On one face of a NIPSNAP family protein from Bryobacterales, helices rich in lysine, arginine and tryptophan meet strands that offer both greasy side chains and hydrogen-bonding groups. This was the surface covered by a designed nanobody. The structures here were modeled, so every effect on binding is a prediction rather than a measurement.

Target sequence: MLKKLLLASLLMTTMTFAADTRIYELRTYRTLDGRLDALMTRFRDHTLRLFEKHGMENLGYWVPEDQPNTLIYLLGHKSKEAGMKSWADFQKDTDWVKARTASEVSGKIVEKVDRVWLSPTDFSKMK

Starting nanobody: QVQLVETGGGLVQPGGSLRLSCAASGFISDEDILGWARQVPGKGLEWVSYIFPDDVTVYQDSVKGRFTISRDNAKSTVYLQMNSLKPEDTAVYYCATYEDQFGAELTVTSWGQGTQVTVSS

Modelled complex:
Amino acid sequence: MLKKLLLASLLMTTMTFAADTRIYELRTYRTLDGRLDALMTRFRDHTLRLFEKHGMENLGYWVPEDQPNTLIYLLGHKSKEAGMKSWADFQKDTDWVKARTASEVSGKIVEKVDRVWLSPTDFSKMK
Amino acid sequence: QVQLVETGGGLVQPGGSLRLSCAASGFISDEDILGWARQVPGKGLEWVSYIFPDDVTVYQDSVKGRFTISRDNAKSTVYLQMNSLKPEDTAVYYCATYEDQFGAELTVTSWGQGTQVTVSS
């Protein structure tokens, strides 16, 4: 009985540590002049839902106080490898292709995207 | 900047087939996203199909099951096989190359000059 309880405890501990290893992705979008509102509309109406559809967790969305034409957001992924697969699947989703192309009838929106993969530290509230 | 030239357009009866070719004058990387768009009379430019680096293809609903995009990187050529053509497919067809920005944004990097496809009896 005691040996079985110790084994079960070790398994739960192992599974807990594996389940807590999360990777974050910080993305910075720079839009062409006057196109930030169109970008935010596309995110609000389509992109956030489509991220969740493909296993990318929406964690936060911000505009810098002193930097125009910029949207910064944070996604959660189970791992970097899972995140790369999520992006590949998202990019090919016909619902996404329709939303992106519809949003750009009046011209290009996004000039540049930067991406940083992030591991949490032990002192972050977000883990 | 690559130059793109479409060929294979023309006049065809409803139910017919055409094969469009798009030859690049420069290198097409195996990492490039390629596609076709069309300008329908009285309407704006609309996407038709994309082919991704891993050869996955995506089609607009109105052409799915009738059109097939493919590519031959050794020949720097992308193709559009168009079967079961309808009058609604009448348009100027353009091929294009696209740059991906981390999975979400496609930026067109080159357009072809276009080839006319007319479907009428």

Residues are numbered sequentially along each chain, with no antibody numbering scheme. At the start, the nanobody's second binding loop, CDR2, gathered around target Lys92. Its third, CDR3, reached from the target's helices to the strands carrying Arg27 and Val113. Each trial mutated the best design so far, called the parent.

## Trial 1: Tyr50Arg and Val56Gly

On this prediction, Tyr50Arg with Val56Gly made binding about the same, and the parent was kept. In CDR2, Tyr50 had rested against target Val97 and Val56 against target Lys92, while their replacements only grazed those partners. Binder Glu105 gained a salt bridge to target Arg100, which may have offset the lost packing.

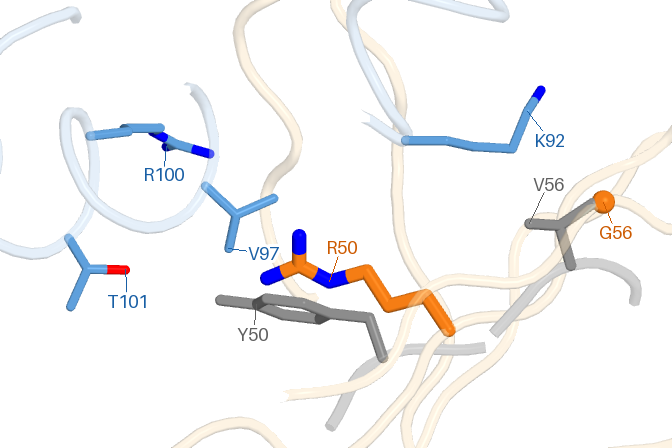
Tyr50Arg and Val56Gly, with old side chains gray, new ones orange, and target Lys92, Val97 and Arg100 blue. Each close-up shows one of several predicted models, with close polar atoms joined by dashes; the text goes by what most predictions agree on, which may be fewer bonds.

## Trial 2: Gly103Leu, Ala104Tyr and Glu105Trp

In the variant with Gly103Leu, Ala104Tyr and Glu105Trp, predicted binding was weaker than in the parent. The nanobody sat differently, with Leu103 against target Val113, Asp114 and Arg115, the patch Phe102 had occupied. Trp105 met target Gln91 and Arg100, giving up glutamate's salt bridge to target Arg42. Three larger CDR3 side chains may have been too much for the original fit.

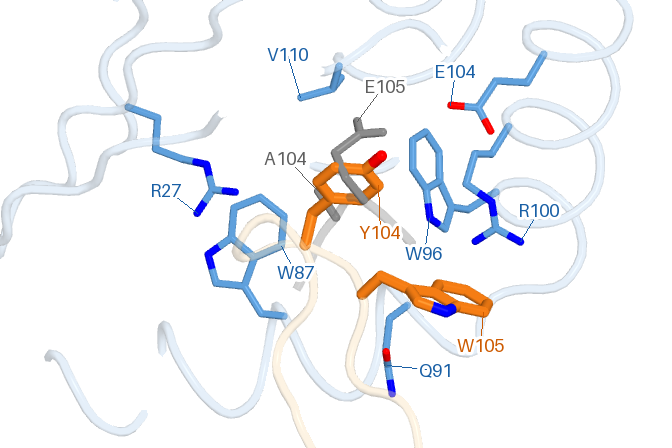
Ala104Tyr and Glu105Trp with target Trp87, Gln91, Trp96 and Arg100.

## Trial 3: Asp54Phe and Gly103Phe

Introducing Asp54Phe and Gly103Phe was predicted to lower binding sharply. Asp54 in CDR2 had formed a salt bridge with target Lys92, and Gly103 in CDR3 had lain just beside target Trp87, Phe90 and Gln91. The variant could not be placed reliably, so lost charge pairing and crowding against the helix are only plausible explanations.

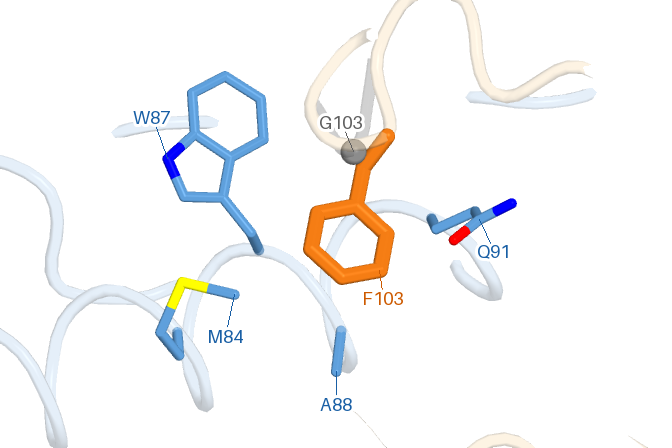
Gly103Phe with target Met84, Trp87, Ala88 and Gln91.

## Trial 4: Gln101Leu, Phe102Ile and Gly103Leu

In the models, Gln101Leu, Phe102Ile and Gly103Leu together appeared to compromise binding severely. The parent's Gln101 had hydrogen-bonded to the backbone of target Val113, with Phe102 lying along the same strand. No dependable arrangement emerged for the variant. Losing the ring or the flexible glycine could have unsettled CDR3, but the effects cannot be separated.

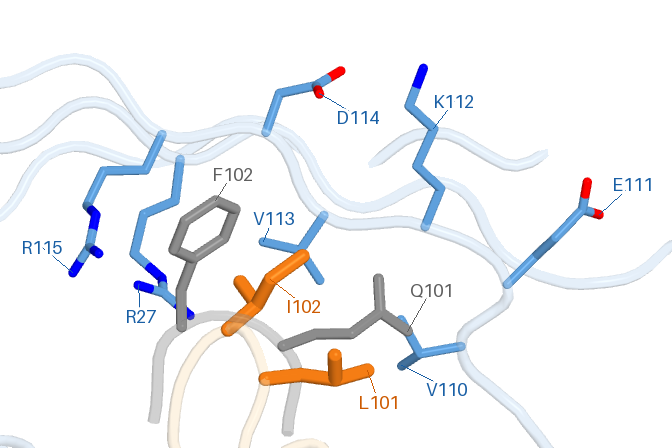
Phe102Ile and Gln101Leu with target Arg27, Val113, Asp114 and Arg115.

## Trial 5: Asp54Lys, Asp100His and Glu105Arg

As computed, Asp54Lys, Asp100His and Glu105Arg made binding far weaker. The three original acids had engaged target Lys92, Gln91 and Arg42, respectively. The new contacts were uncertain, but putting positive charges where two salt bridges had been probably turned attraction into repulsion.

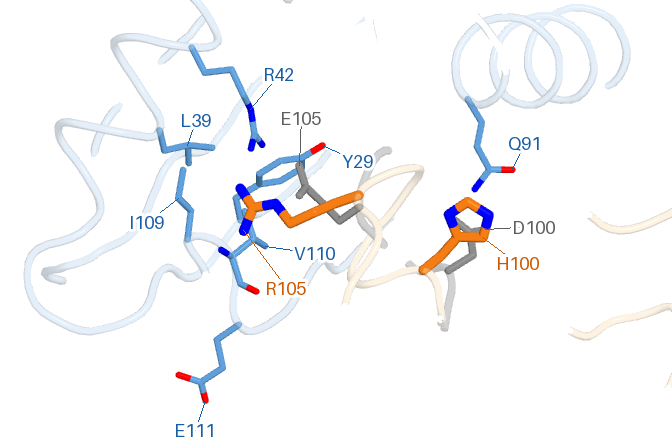
Glu105Arg and Asp100His, laid onto the parent's pose, with target Arg42 and Gln91.

## Trial 6: Asp100Phe and Gly103Asp

In the Asp100Phe and Gly103Asp variant, the modeled bond with the target was much weaker than in the parent. Phenylalanine's side chain cannot make the hydrogen bond that Asp100 had offered target Gln91, and aspartate may have been unwelcome near the rings of target Trp87 and Phe90. There was no trustworthy complex in which to check either idea.

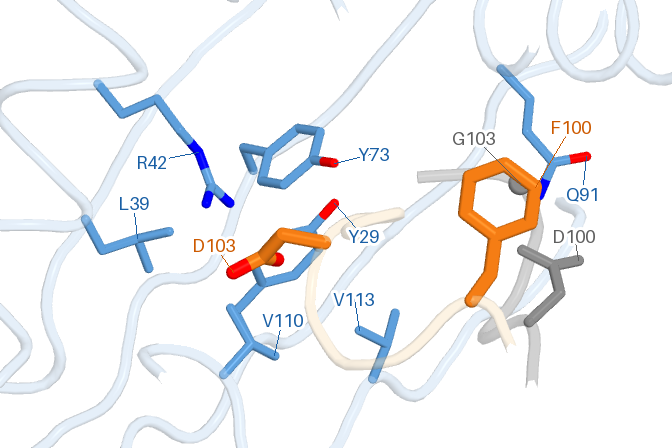
Gly103Asp and Asp100Phe, laid onto the parent's pose, with target Tyr29, Arg42 and Gln91.

## Trial 7: Val58Ile and Phe102Tyr

Introducing Val58Ile and Phe102Tyr raised predicted binding, and this variant became the parent. One carbon larger than valine, Ile58 in CDR2 kept its contact with target Lys92 and also reached Thr94. Tyr102 did what phenylalanine had done, covering target Val113, Asp114 and Arg115 while its backbone hydrogen-bonded to target Arg27.

Elsewhere, binder Tyr50 and Glu105 lost their packing against target Val97 and Tyr29, respectively. The gain could reflect isoleucine's reach or a more polar ring suiting a partly charged strand, but neither mutation was tested alone.

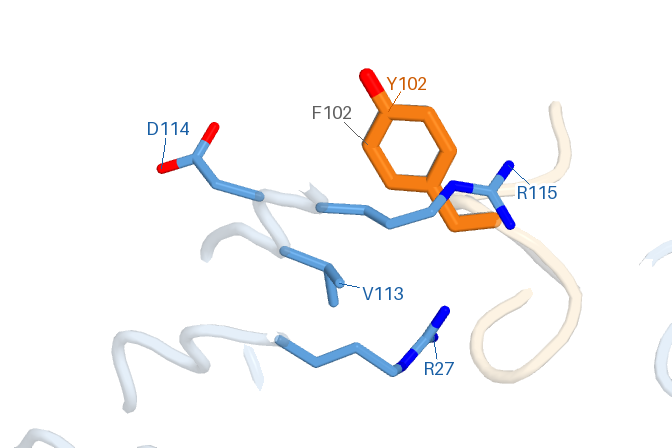
Phe102Tyr with target Arg27, Val113, Asp114 and Arg115.

## Trial 8: Phe52His and Tyr102Glu

By the calculation, Phe52His with Tyr102Glu appeared to undermine binding badly. Phe52 in CDR2 had leaned on target Gln91 and Lys92, and Tyr102 on the target's Val113 strand. The variant found no convincing position. Smaller, more polar side chains may have been poor substitutes for those broad rings, and glutamate risked repulsion from target Asp114.

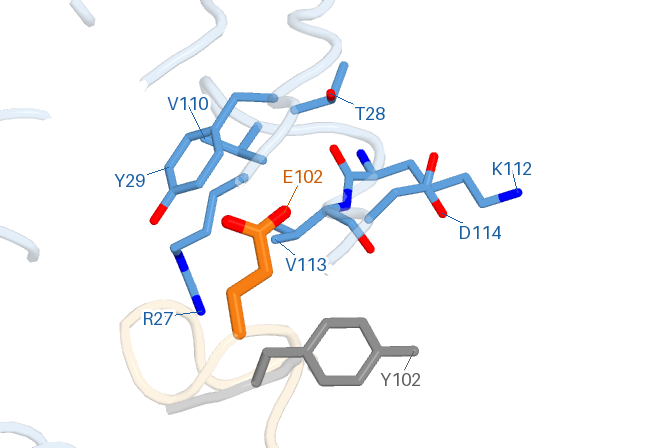
Tyr102Glu, laid onto the parent's pose, with target Arg27, Val113 and Asp114.

## Trial 9: Val56Leu and Tyr102Leu

On this prediction, Val56Leu and Tyr102Leu made binding much weaker. Val56 had touched target Lys92, while Tyr102 had spanned target Val113 to Arg115. Leucine is greasy but differs in shape from both compact valine and a flat ring. Shape may therefore have mattered, though the new contacts could not be established.

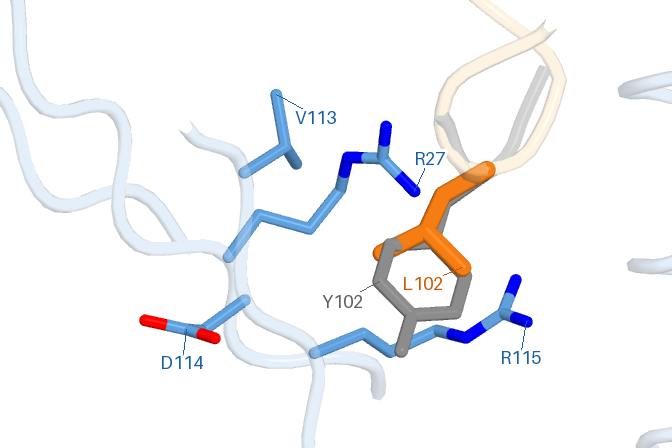
Tyr102Leu with target Arg27, Val113, Asp114 and Arg115.

## Trial 10: Ile33Asp, Phe52Asp and Val56Ala

With Ile33Asp, Phe52Asp and Val56Ala, the expected hold on the target was far weaker than the parent's. The nanobody changed position, and residues 52 and 56 left target Lys92 for Lys80 and Met84. In CDR1, where isoleucine had skimmed target Gln91, Asp33 paired with target Arg115. That salt bridge and another from Asp52 to target Lys80 apparently could not replace the original fit.

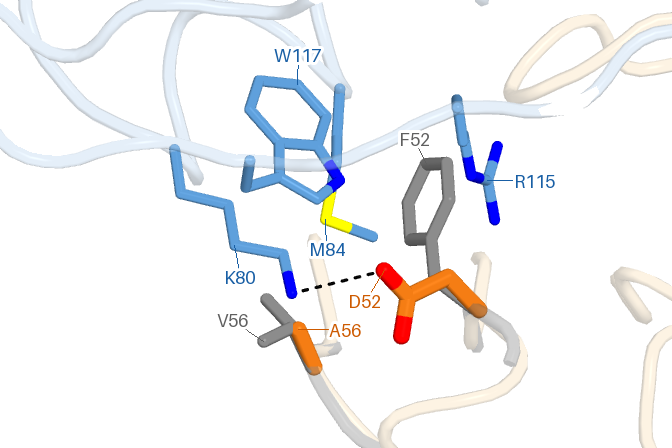
Phe52Asp and Val56Ala, with the parent laid onto the new pose, beside target Lys80, Met84 and Arg115.

## Trial 11: Asp54Glu and Val56Ile

Introducing Asp54Glu and Val56Ile greatly lowered computed binding. Both positions had engaged target Lys92, but the nanobody now docked differently: Glu54 scarcely reached target Lys80, and Ile56 lay against target Lys80, Glu81 and Met84. Each mutation added just one carbon, suggesting that this part of CDR2 was sensitive to extra length.

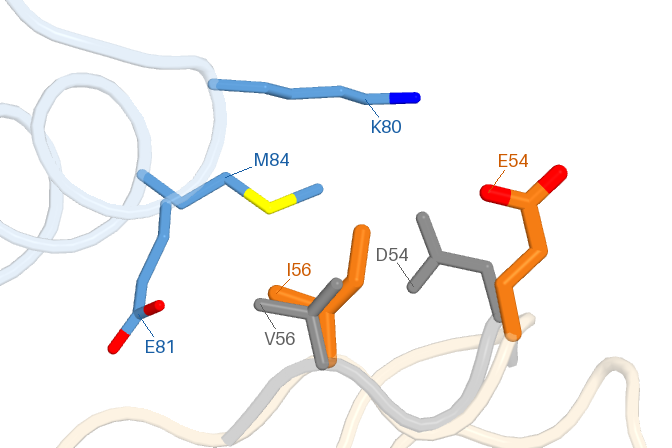
Val56Ile and Asp54Glu, with the parent laid onto the new pose, beside target Lys80, Glu81 and Met84.

## Trial 12: Phe52Lys and Glu105Gln

In the models, Phe52Lys with Glu105Gln appeared to damage binding heavily. Lysine put a positive charge where a ring had met target Lys92, and glutamine removed the charge that had paired with target Arg42. Both changes plausibly worked against this basic surface, although the variant's placement remained unresolved.

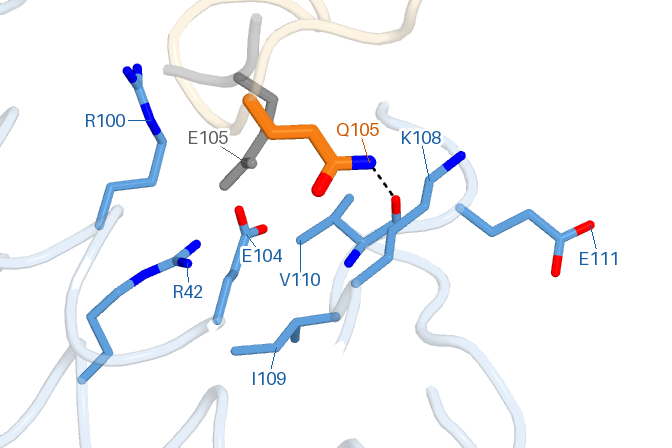
Glu105Gln with target Arg42, Arg100, Glu104 and Val110.

## Trial 13: Ile58Val, Gln101Glu and Ala104Pro

As modeled, Ile58Val, Gln101Glu and Ala104Pro made binding far weaker. Ala104 had nestled against target Trp87 and made a backbone hydrogen bond to target Trp96, an arrangement that rigid proline could disturb. The other mutations shortened the side chain that reached target Thr94 and added a charge near target Val113. Without a reliable structure, the cause stayed open.

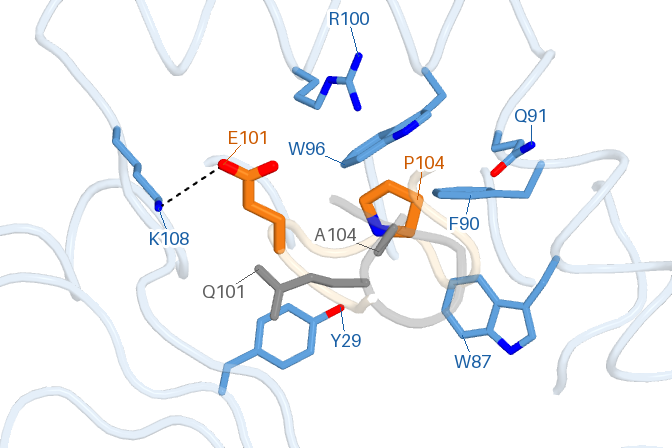
Ala104Pro and Gln101Glu with target Trp87, Phe90, Gln91 and Trp96.

## Trial 14: Asp100Ser, Gln101Leu and Glu105Asp

In the variant with Asp100Ser, Gln101Leu and Glu105Asp, predicted binding was stronger than in the parent, and all three mutations were carried forward. Ser100 preserved the hydrogen bond to target Gln91. Asp105 kept the salt bridge to target Arg42 and the contact with Val110, though it still sat near the like-charged target Glu104.

Leu101 stayed against target Val113, giving up glutamine's hydrogen bond there while its own backbone bonded to target Arg27. A greasy neighbor may suit that valine, but Gln101Leu was also part of the large loss in trial 4 and cannot take sole credit.

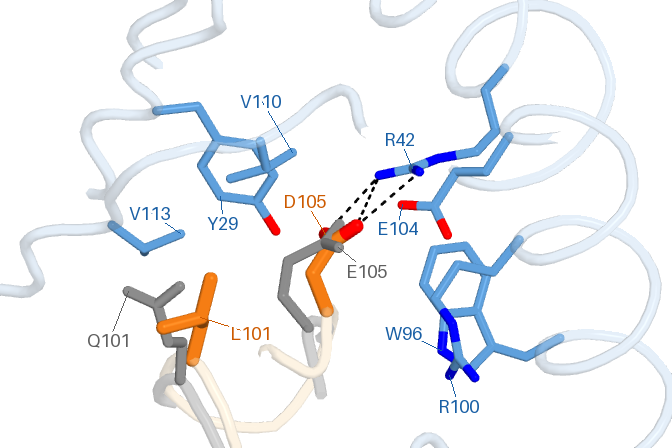
Glu105Asp and Gln101Leu with target Arg42, Glu104, Val110 and Val113.

## Trial 15: Tyr50Ile, Tyr102Leu and Gly103Tyr

Introducing Tyr50Ile, Tyr102Leu and Gly103Tyr was predicted to cut binding steeply. Leu102 retained tyrosine's partners, and Tyr103 gained packing against target Trp87, Ala88 and Gln91. However, position 50 lost the parent's hydrogen bond to target Arg100, and Leu101 lost its bond to target Arg27. Those losses, or the missing ring at 102, may have outweighed the new packing.

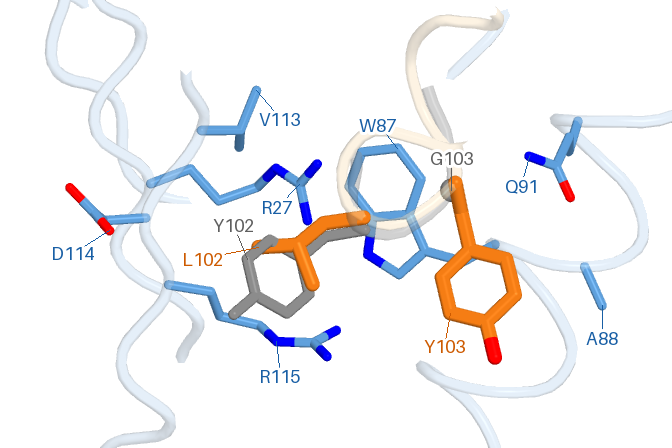
Tyr102Leu and Gly103Tyr with target Arg27, Trp87, Gln91 and Val113.

## Trial 16: Ser100Gly, Gly103Ser and Asp105Gly

By the calculation, Ser100Gly, Gly103Ser and Asp105Gly appeared to weaken binding drastically. The new glycines removed the side chains that had held target Gln91 and Arg42, while serine added one near target Trp87. CDR3 may have lost both its anchors and its preferred shape, but the modeled complex was too uncertain to show this.

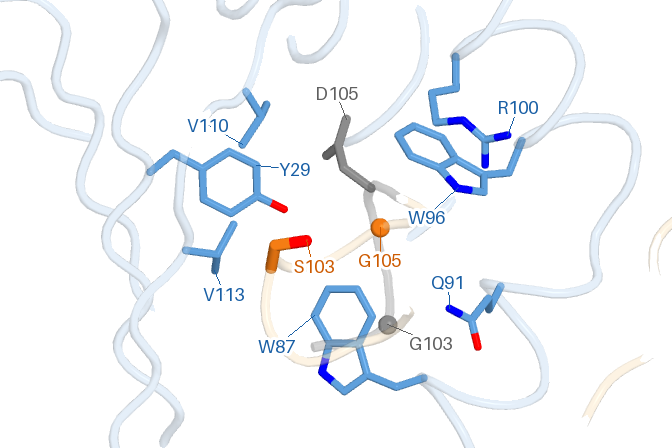
Asp105Gly and Gly103Ser, laid onto the parent's pose, with target Trp87, Gln91 and Val110.

## Trial 17: Ile33Leu and Ser100His

On this prediction, Ile33Leu and Ser100His made binding much weaker. Position 33 went from brushing target Gln91 to having no consistent partner, while His100 kept the hydrogen bond to that glutamine and also pressed against it. Binder Ile58 and Asp105 lost packing with target Lys92 and Val110, respectively, but other contacts formed. These mixed changes do not explain so large a drop.

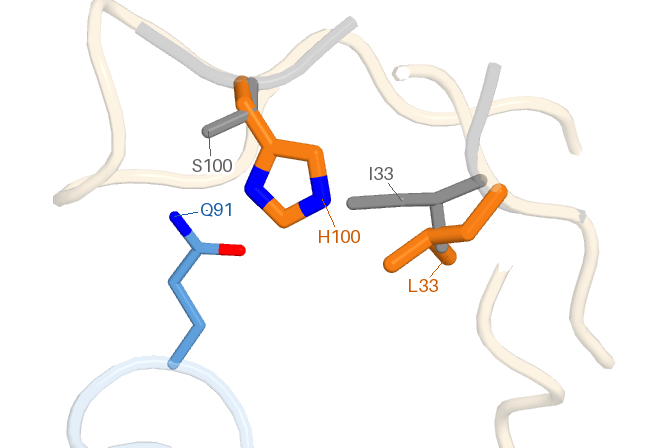
Ser100His and Ile33Leu with target Gln91.

## Trial 18: Phe52Ile, Asp54Thr and Tyr102Gln

With Phe52Ile, Asp54Thr and Tyr102Gln, the computed bond with the target was far weaker than in the parent. Ile52 and Gln102 kept their predecessors' partners, and Gln102 added a backbone hydrogen bond to target Arg115. But neutral Thr54 lost the salt bridge to target Lys92, the nanobody shifted, and Val56 and Ile58 also let go of that lysine. This loosening of CDR2 probably contributed.

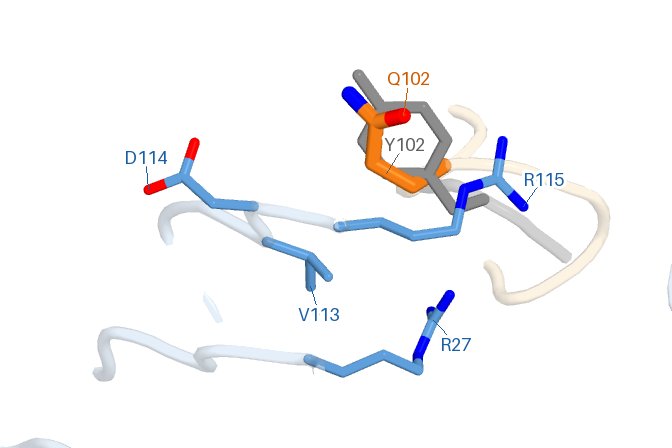
Tyr102Gln with target Arg27, Val113, Asp114 and Arg115.

## The final design

The best design came from trial 14 and was predicted to bind far better than the start. It carried Val58Ile, Asp100Ser, Gln101Leu, Phe102Tyr and Glu105Asp.

Final nanobody: QVQLVETGGGLVQPGGSLRLSCAASGFISDEDILGWARQVPGKGLEWVSYIFPDDVTIYQDSVKGRFTISRDNAKSTVYLQMNSLKPEDTAVYYCATYESLYGADLTVTSWGQGTQVTVSS

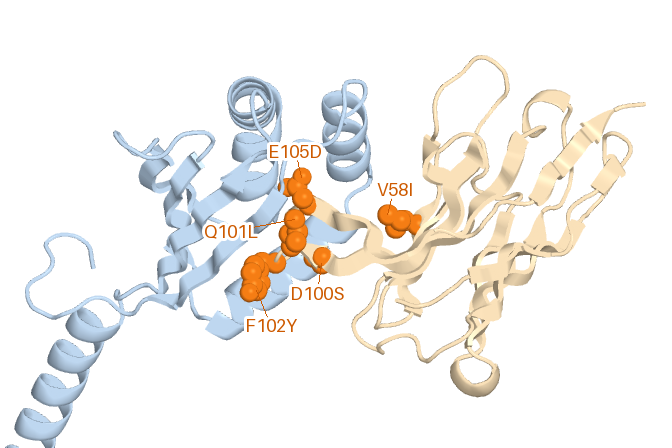
The final complex, with the target pale blue, the nanobody pale orange and the side chains that differ from the start as orange spheres.

## What this target wants

The predictions favored a CDR2 fitted closely around target Lys92: a phenyl ring at binder position 52, aspartate at 54, compact valine at 56 and isoleucine at 58. In CDR3, they favored a small hydrogen-bonding residue at 100 for target Gln91, leucine at 101 and an aromatic ring at 102 along the target's Val113 strand, and an acid at 105 for target Arg42. Between these, Gly103 and Ala104 were best left small.

Because mutations always came in groups, these preferences are inferences. They argue against removing the acids at binder positions 54 and 105, adding positive charge opposite target Lys92 or Arg42, dropping the rings at 52 and 102, or putting any side chain at 103.